The target is a coenzyme Q-binding protein with a COQ10 START domain, and the sequence used here may be just one domain of it: MPTHAEKRFIAHTPEQMFNLVAAVDLYPEFLPWCTGAIIRYRDKELLLADLKVGFGPFKEVFGSRVELYKSENKIIVTYDRGPLKYLSNQWLFIPDPKGCIIDFFVDFEFKSRIMQKAMGLVFNEAVQKMVSAFVKRADFCYSENYKKIQK

The starting design is a 72-residue minibinder: KKKKKLSEKELNQLFTVIYILIYILGDKASEDFAEELKDIIIEEVGDDHENVEEILKEIKRMFRRFRRRRRR

Co-folded model of the target and the binder:
């Protein structure tokens, strides 16, 4: 039921942002709640991925189906398995003379009423902060300082 | 209303999701979020006070662990 949509400018190319979001196996490097990522299947247009999340004795796996529309700079994510009823998430990277505009949409529900009500308390803020984590990652990866350190 | 206890599996999923939200939201959400969660848990589970107290104790532990965190 709750949905989040936002548009945000970033000073990186649409291709840079597409590649960053599509690199699901690298998510544990910058999403502190993500302890692992397994790519179960990959080709040019599709990823099936499991994200391991948790801390200590509490862990869960979020399985997702990731459709890659590289020519459109678009990524669509749907749910495969885990604690959700469904997930509908879209990333679109719109070209801009100075970089791109991130056009982000997400809609999901938990199977559990308790978790759904808890998420409803903080939904927009939690999603905004998650998008901000990707923005910070992009700034780290594509800054002049990063070029000096690595690939 | 029928009384039901949360299973260990349901508790694990609940705590995992709460953990993710705490880390995403940071300090801003930690205490206000915990209080509102208590109200939701009492409303939805409310048939077993011992079970509710155990859940709330674990949530409190999660917030303590979060407050000890360093930038990582």
């Amino acid at each position: 039921m709750p949905t989040h949509a936002e548009k945000r400018f970033i000073a990186h190319t649409p291709e840079q942002m597409f590649n960053l979001v599509a690199a699901v196996d690298l998510y544990p490097e910058f999403l502190p709640w993500c302890t692992g990522a397994i790519i179960r299947y990959r080709d040019k247009e599709l990823l099936l991925a499991d994200l391991k999340v948790g801390f200590g004795p509490f862990k869960e796996v979020f399985g997702s189906r990731v459709e890659l529309y590289k020519s459109e700079n678009k990524i669509i994510v749907t749910y495969d398995r885990g604690p959700l009823k469904y997930l509908s998430n879209q990333w679109l990277f719109i070209p801009d003379p100075k970089g791109c505009i991130i056009d982000f949409f997400v809609d999901f529900e938990f199977k559990s009423r308790i978790m759904q009500k808890a998420m409803g308390l903080v939904f927009n803020e939690a999603v905004q902060k998650m998008v901000s984590a990707f923005v910070k990652r992009a700034d780290f990866c594509y800054s002049e300082n990063y070029k000096k350190i690595q690939k | 209303k029928k009384k039901k206890k949360l299973s260990e599996k349901e508790l694990n999923q609940l705590f995992t999701v709460i953990y993710i939200l705490i880390y995403i939201l940071g300090d801003k959400a930690s205490e206000d979020f915990a209080e509102e969660l208590k109200d939701i848990i009492i409303e939805e589970v409310g048939d077993d006070h011992e079970n509710v107290e155990e859940i709330l104790k674990e949530i409190k532990r999660m917030f303590r662990r979060f407050r000890r965190r360093r930038r990582r």

The site on the target is largely hydrophobic. A loop supplies P32 and W33, strands supply V53, F55, F58, E60 and F62, and a helical stretch from R113 to M130 mixes greasy side chains with charged ones. The binder lays its first helix across these elements, its second against the target's helical stretch, and its third beside target F55 and F58.

All structures and binding effects here are computed predictions, not measurements. Each mutant is built on and compared with the reference, the best design so far.

Would dropping N12H/T16I from the panel mean missing a better binder? In the binder's first helix, N12 hydrogen-bonds to the backbone of target K59, and T16 rests on target V53 and E60. No, predicted binding declines. The mutant has no reliable modeled pose, so we can't tell which change is responsible.

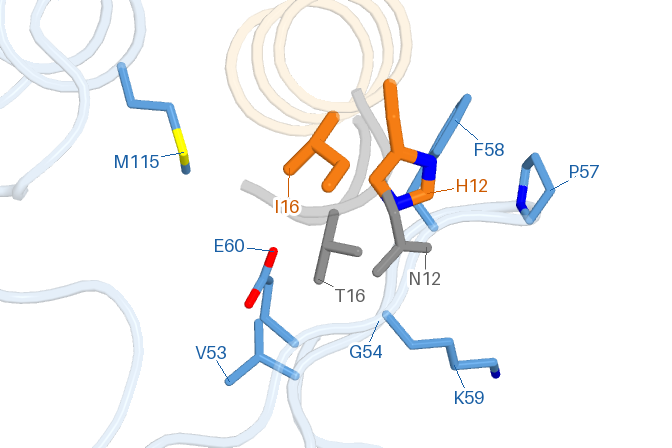
N12H and T16I near target V53, K59 and E60, with old side chains in gray, new ones in orange and target residues in blue. In every panel, a dashed line is a polar contact in that particular model; the description keeps to bonds found in a majority of the models.

Can N12H/Y19F be regarded as beneficial? Alongside the same change at 12, this alters Y19, which lies against target W33, G54 and F55. No, the pair is predicted to be highly detrimental. Phenylalanine keeps the ring and gives up the hydroxyl, but without a trustworthy pose, contacts can't explain the drop.

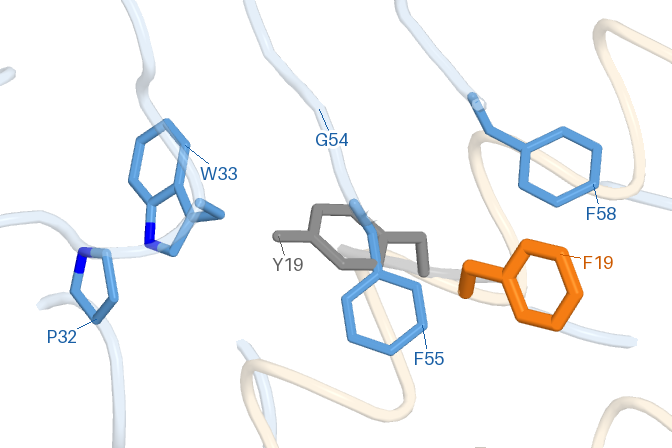
Y19F beside target W33, G54 and F55.

What does Y19W/I24F do to binding? Both residues touch target W33 from the first helix, and I24 also reaches target A126 and K129. The pair impairs predicted binding, and the binder shifts. W19 now meets target F55, G56 and P57, while F24 meets F55, V122, A126 and K129. Neither touches W33, and binder N12 loses its hydrogen bond. The larger rings may not fit the original position.

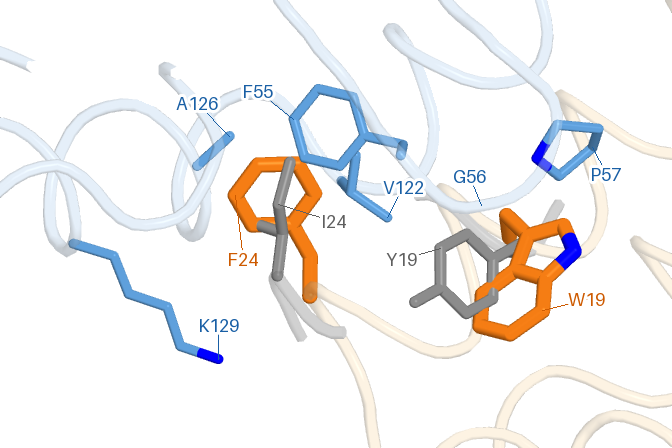
Y19W and I24F near target F55, P57, A126 and K129, with the old binder laid onto the new pose.

What happens to binding in the T16I/E36R mutant? T16 sits on target V53 and E60, and E36, in the second helix, leans on target L121. Binding likely goes up, and this becomes the reference. I16 keeps the old contacts and adds target G54, F58, K59 and F62, while R36 still touches L121. Replacing a hydroxyl with hydrocarbon plausibly suits this greasy strand surface. But T16I also appeared in a mutant that declined, so its partner change matters and it can't take sole credit.

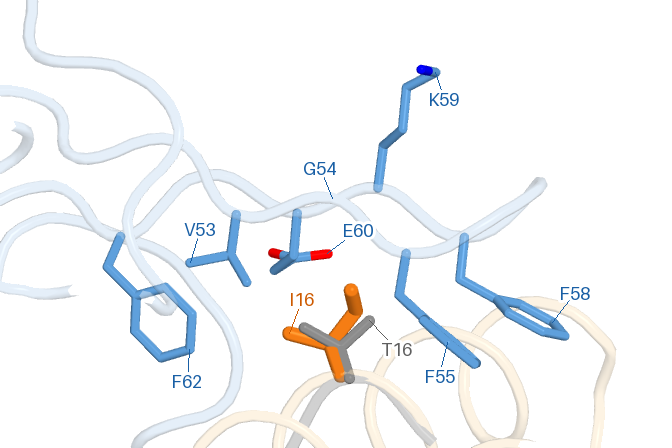
T16I among target V53, F58, E60 and F62.

If we introduce L6F/Y19F, should we expect improvement? L6, in the binder's opening loop, touches target I114, and Y19 now contacts target W33, V53 and F55. No, expect weaker binding. Both phenylalanines keep those partners, although binder Y23 slips off W33. The contacts say little about why, but a second decline involving Y19F hints that the hydroxyl is useful.

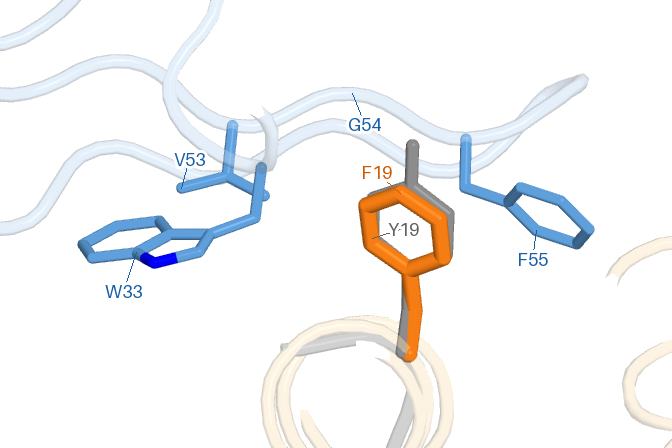
Y19F with target W33, V53 and F55.

Is I16L/E43Q deleterious? I16 is nestled against the target's strands, including F62, while E43 in the second helix only grazes target K117. Yes, in the predictions it is. L16 gains target F55 but loses F62, as does binder I20, and Q43 remains at the edge of K117. Isoleucine's branching may fit better here, though removing a negative charge near a lysine could also cost something.

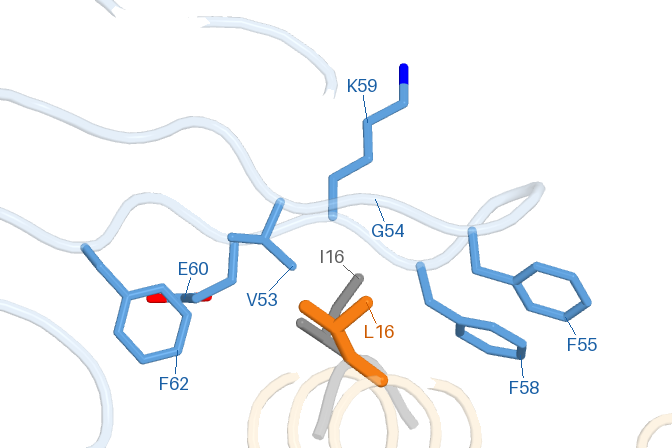
I16L with target V53, F55, F58 and F62.

Would we miss a better binder by skipping N12Y/V17E/L37N? N12 touches target F58 and hydrogen-bonds to K59 and E60, V17 sits against target F110 and M115, and L37 brushes target A118 and L121. No, predicted binding falls sharply, and no dependable pose emerges. A carboxylate facing phenylalanine and methionine is a natural suspect, since burying a charge is costly, but any of the changes could contribute.

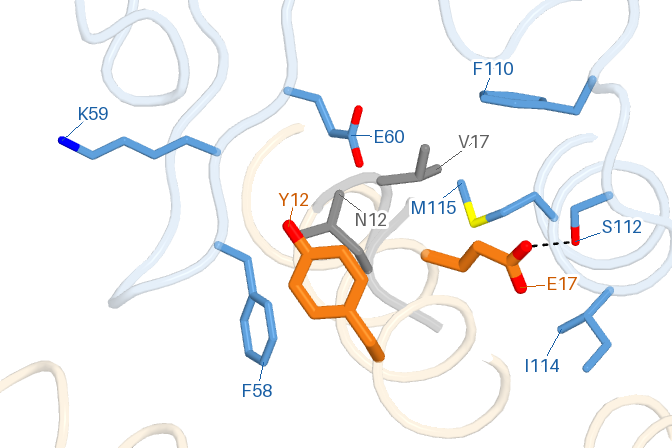
N12Y and V17E near target F58, K59, F110 and M115.

Does I24M/F33I benefit engagement of the target? I24 contacts target A126 and M130, and F33, in the second helix, covers target A118, L121 and V122. No, the modeled effect is strongly detrimental, leaving no credible pose. Both replacements are hydrophobic, so greasiness alone seems insufficient along this helical stretch. Size and shape probably matter too.

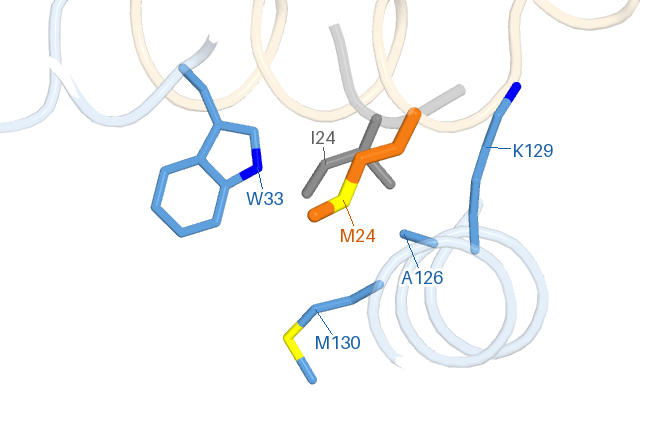
I24M near target W33, A126 and M130.

How does Y19L/F33H/E44A affect binding? Y19 lies on target W33, V53 and F55, F33 covers the patch around target L121, and E44 in the second helix forms salt bridges with target R113 and K117. Predicted binding is severely impaired, and the pose is uncertain. The mutant removes one ring, makes another polar and deletes a complementary charge, so the costs can't be separated.

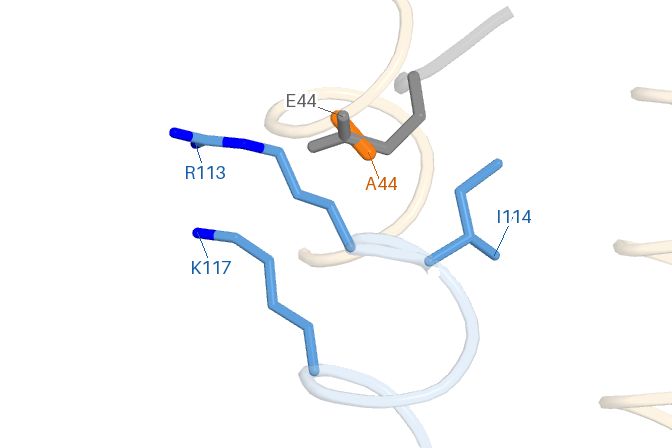
E44A beside target R113, I114 and K117.

Where does binding go with A29H/M62W? A29, in the loop after the first helix, just reaches target E125, and M62 in the third helix touches target F55. It likely goes down a long way. H29 stays marginal, and W62 adds target F58, but binder I16, Y19 and I20 lose target G54, V53 and F62, respectively. The bulky tryptophan may gain its contact at the expense of the first helix's fit.

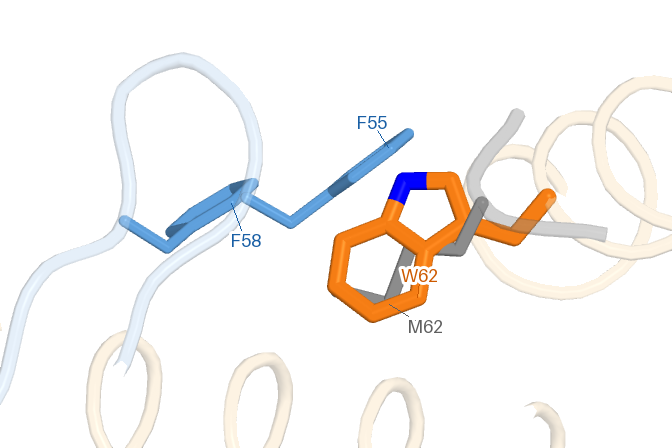
M62W next to target F55 and F58.

Should we expect L14Y/Y23L/M62D to improve the binder? In the first helix, L14 touches target I114 and Y23 rests on target P32 and W33, while M62 meets target F55. No, expect a steep decline in binding. There is no reliable pose to inspect, though aspartate would be a poor partner for F55, and tyrosine may crowd I114.

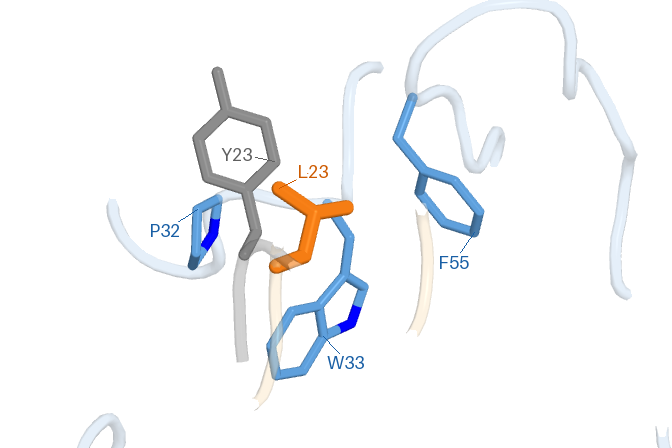
Y23L near target P32, W33 and F55.

Does K28D/R65D harm binding? In the reference, the loop residue K28 has no consistent target contact, and R65 in the third helix lies against target F55. No, the pair is predicted to be advantageous, and it becomes the reference. D28 forms a salt bridge with target K129. D65 makes no lasting contact, while binder F15 and I16 now reach F55. Offering the lysine an opposite charge is a plausible gain, though removing the arginine may help too.

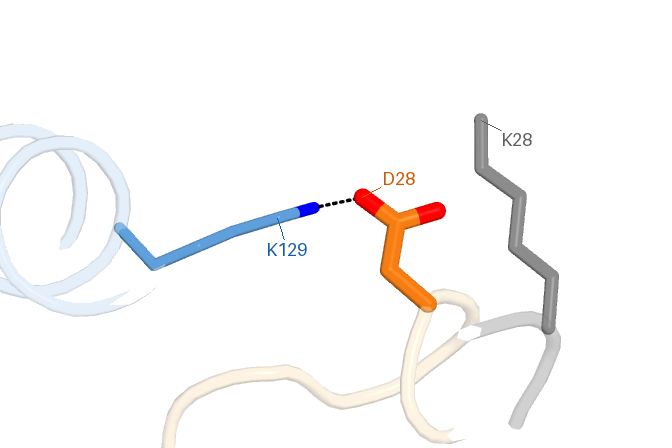
K28D beside target K129.

Would leaving out N12H/I55A cost us a better binder? N12 touches target F58 and hydrogen-bonds to the K59 backbone, whereas I55 in the third helix has no regular contact with the target. No, predicted binding drops heavily, and the pose is unresolved. I55 may help hold the binder's own helices together, but this pair doesn't isolate it.

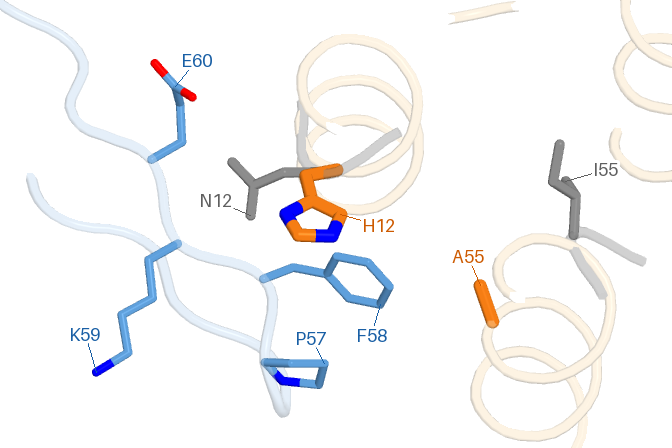
N12H and I55A, with target F58, K59 and E60.

Can V17L/Y23E/E58M be counted as beneficial? V17 contacts target F110 and M115, Y23 contacts target P32, and binder E58, in the third helix, lies against target F58. Yes, the predictions favor it, and it becomes the reference. L17 and M58 keep the same partners, and E23 touches both P32 and W33. Leucine may fill its hydrophobic spot more fully, and methionine should suit an aromatic ring better than glutamate does, but the credit belongs to the set.

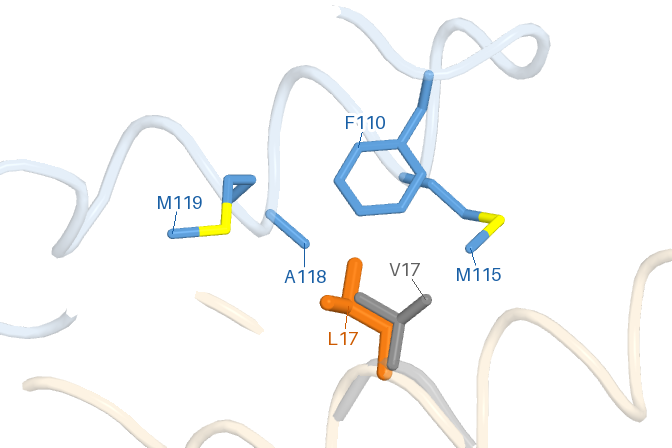
V17L with target F110, M115, A118 and M119.

What effect does N12H/I20V have? N12 still bonds to the target's K59 backbone, and I20, in the first helix, reaches target W33, V53 and F62. It leaves predicted binding essentially unchanged, so the reference stays. H12 touches target F58 without the hydrogen bond, and the shorter V20 keeps only W33. Those lost contacts seem dispensable here, and histidine at 12 isn't always costly.

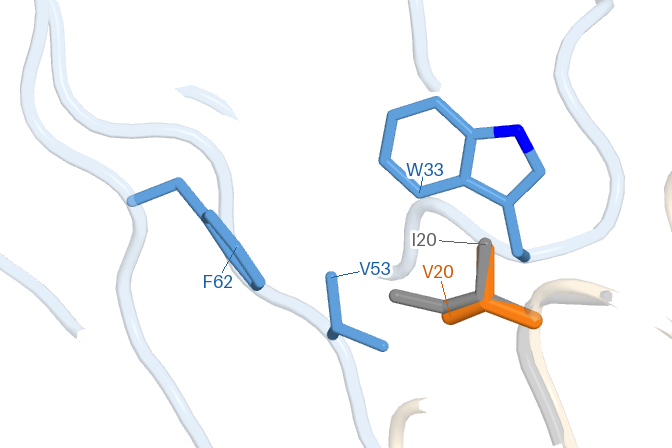
I20V with target W33, V53 and F62.

What becomes of binding with Q13E/M62F? Q13, in the first helix, hydrogen-bonds to target E60 and touches P83 and M115, while M62 rests on target F55. Binding likely goes down. E13 keeps P83 and M115 but puts a negative charge beside E60, which suggests repulsion. Binder F62 adds target F58 while binder I16 loses target G54, echoing the earlier tryptophan, so either change could be at fault.

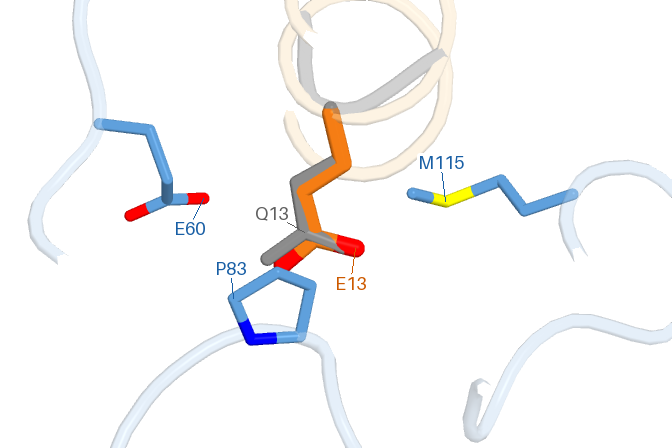
Q13E near target E60, P83 and M115.

If we make K4R/I18V/I40V, should the binder improve? K4 in the opening loop and I18 in the first helix have no consistent target contacts, and I40 in the second helix touches target K117 and L121. No, expect no meaningful change in binding, and the reference stands. R4 and V18 stay off the interface, and V40 keeps both partners, so these conservative changes seem to disturb little.

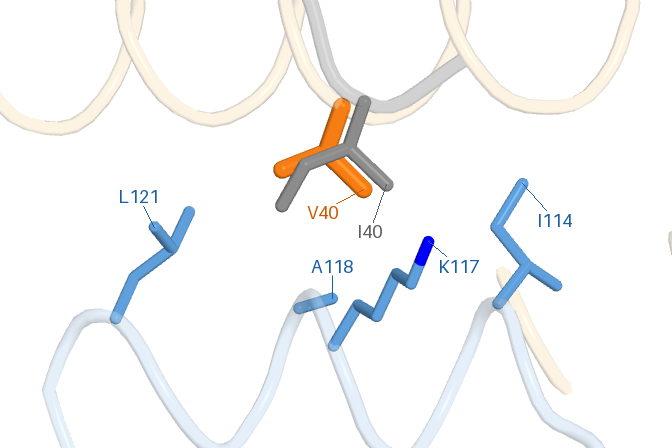
I40V beside target K117 and L121.

Is L14H/I24N/E44V damaging? L14 touches target I114, I24 sits among target W33, A126, K129 and M130, and E44 pairs with target R113 and K117. Yes, it is predicted to be very deleterious, with no convincing pose. Making hydrophobic contacts polar while removing the salt bridges probably works against the site's chemistry on both fronts.

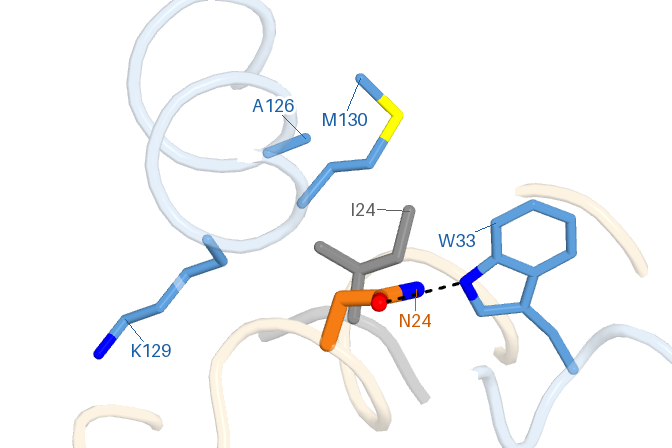
I24N among target W33, A126, K129 and M130.

Would passing over N12H/I24L mean missing a better binder? N12 meets target F58 and the K59 backbone, and I24 spans target W33, A126, K129 and M130. No, predicted binding is about the same, and the reference is kept. H12 retains the backbone hydrogen bond this time, and L24 keeps every partner but W33. Leucine's similar size may be why it is tolerated.

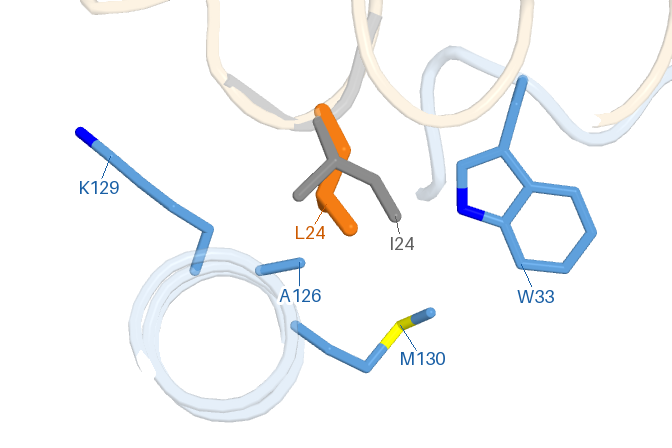
I24L with target W33, A126, K129 and M130.

The best design overall carries T16I/V17L/Y23E/K28D/E36R/E58M/R65D. It has a confidently modeled interface and is predicted to bind far better than the starting design: KKKKKLSEKELNQLFILIYILIEILGDDASEDFAERLKDIIIEEVGDDHENVEEILKMIKRMFRDFRRRRRR

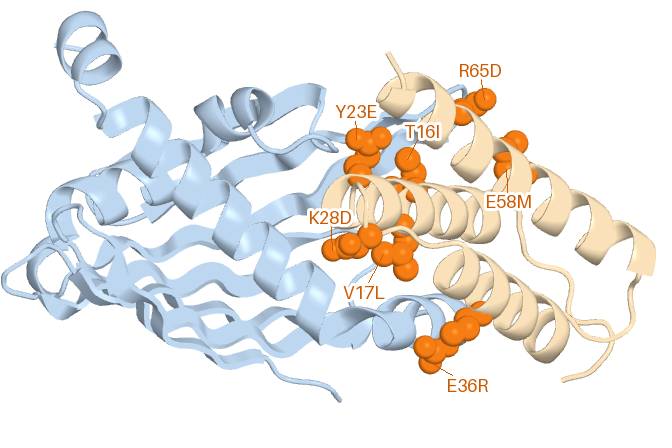
The final complex, with the target in pale blue, the binder in pale orange and side chains that differ from the start as orange spheres.

So what does this target want from a binder? Because the changes came in groups, the lessons for single positions are inferences. The predictions favor a hydrophobic face on the first helix: isoleucine at 16 against the target's strands, leucine at 17 against target F110 and M115, tyrosine at 19 by target W33 and F55, isoleucine or valine at 20, and isoleucine or leucine at 24. Binder L14 and F33 cover the target's helical stretch, and methionines at 58 and 62 meet target F58 and F55.

Around that core, the predictions favor matched polar groups: aspartate at 28 for target K129, glutamate at 44 for target R113 and K117, and neutral glutamine at 13 for target E60. Asparagine at 12 bonds to the target's K59 backbone, while histidine there is tolerated in some combinations and never part of a gain.

The predictions disfavor mutants with charged or polar replacements at 14, 17, 24 or 33, a negative charge facing target E60, aromatic rings at 24 or 62, or replacements for Y19, F33 or E44. Even I55, away from the interface, is safer left alone. Throughout, a close fit appears to count for more than extra bulk.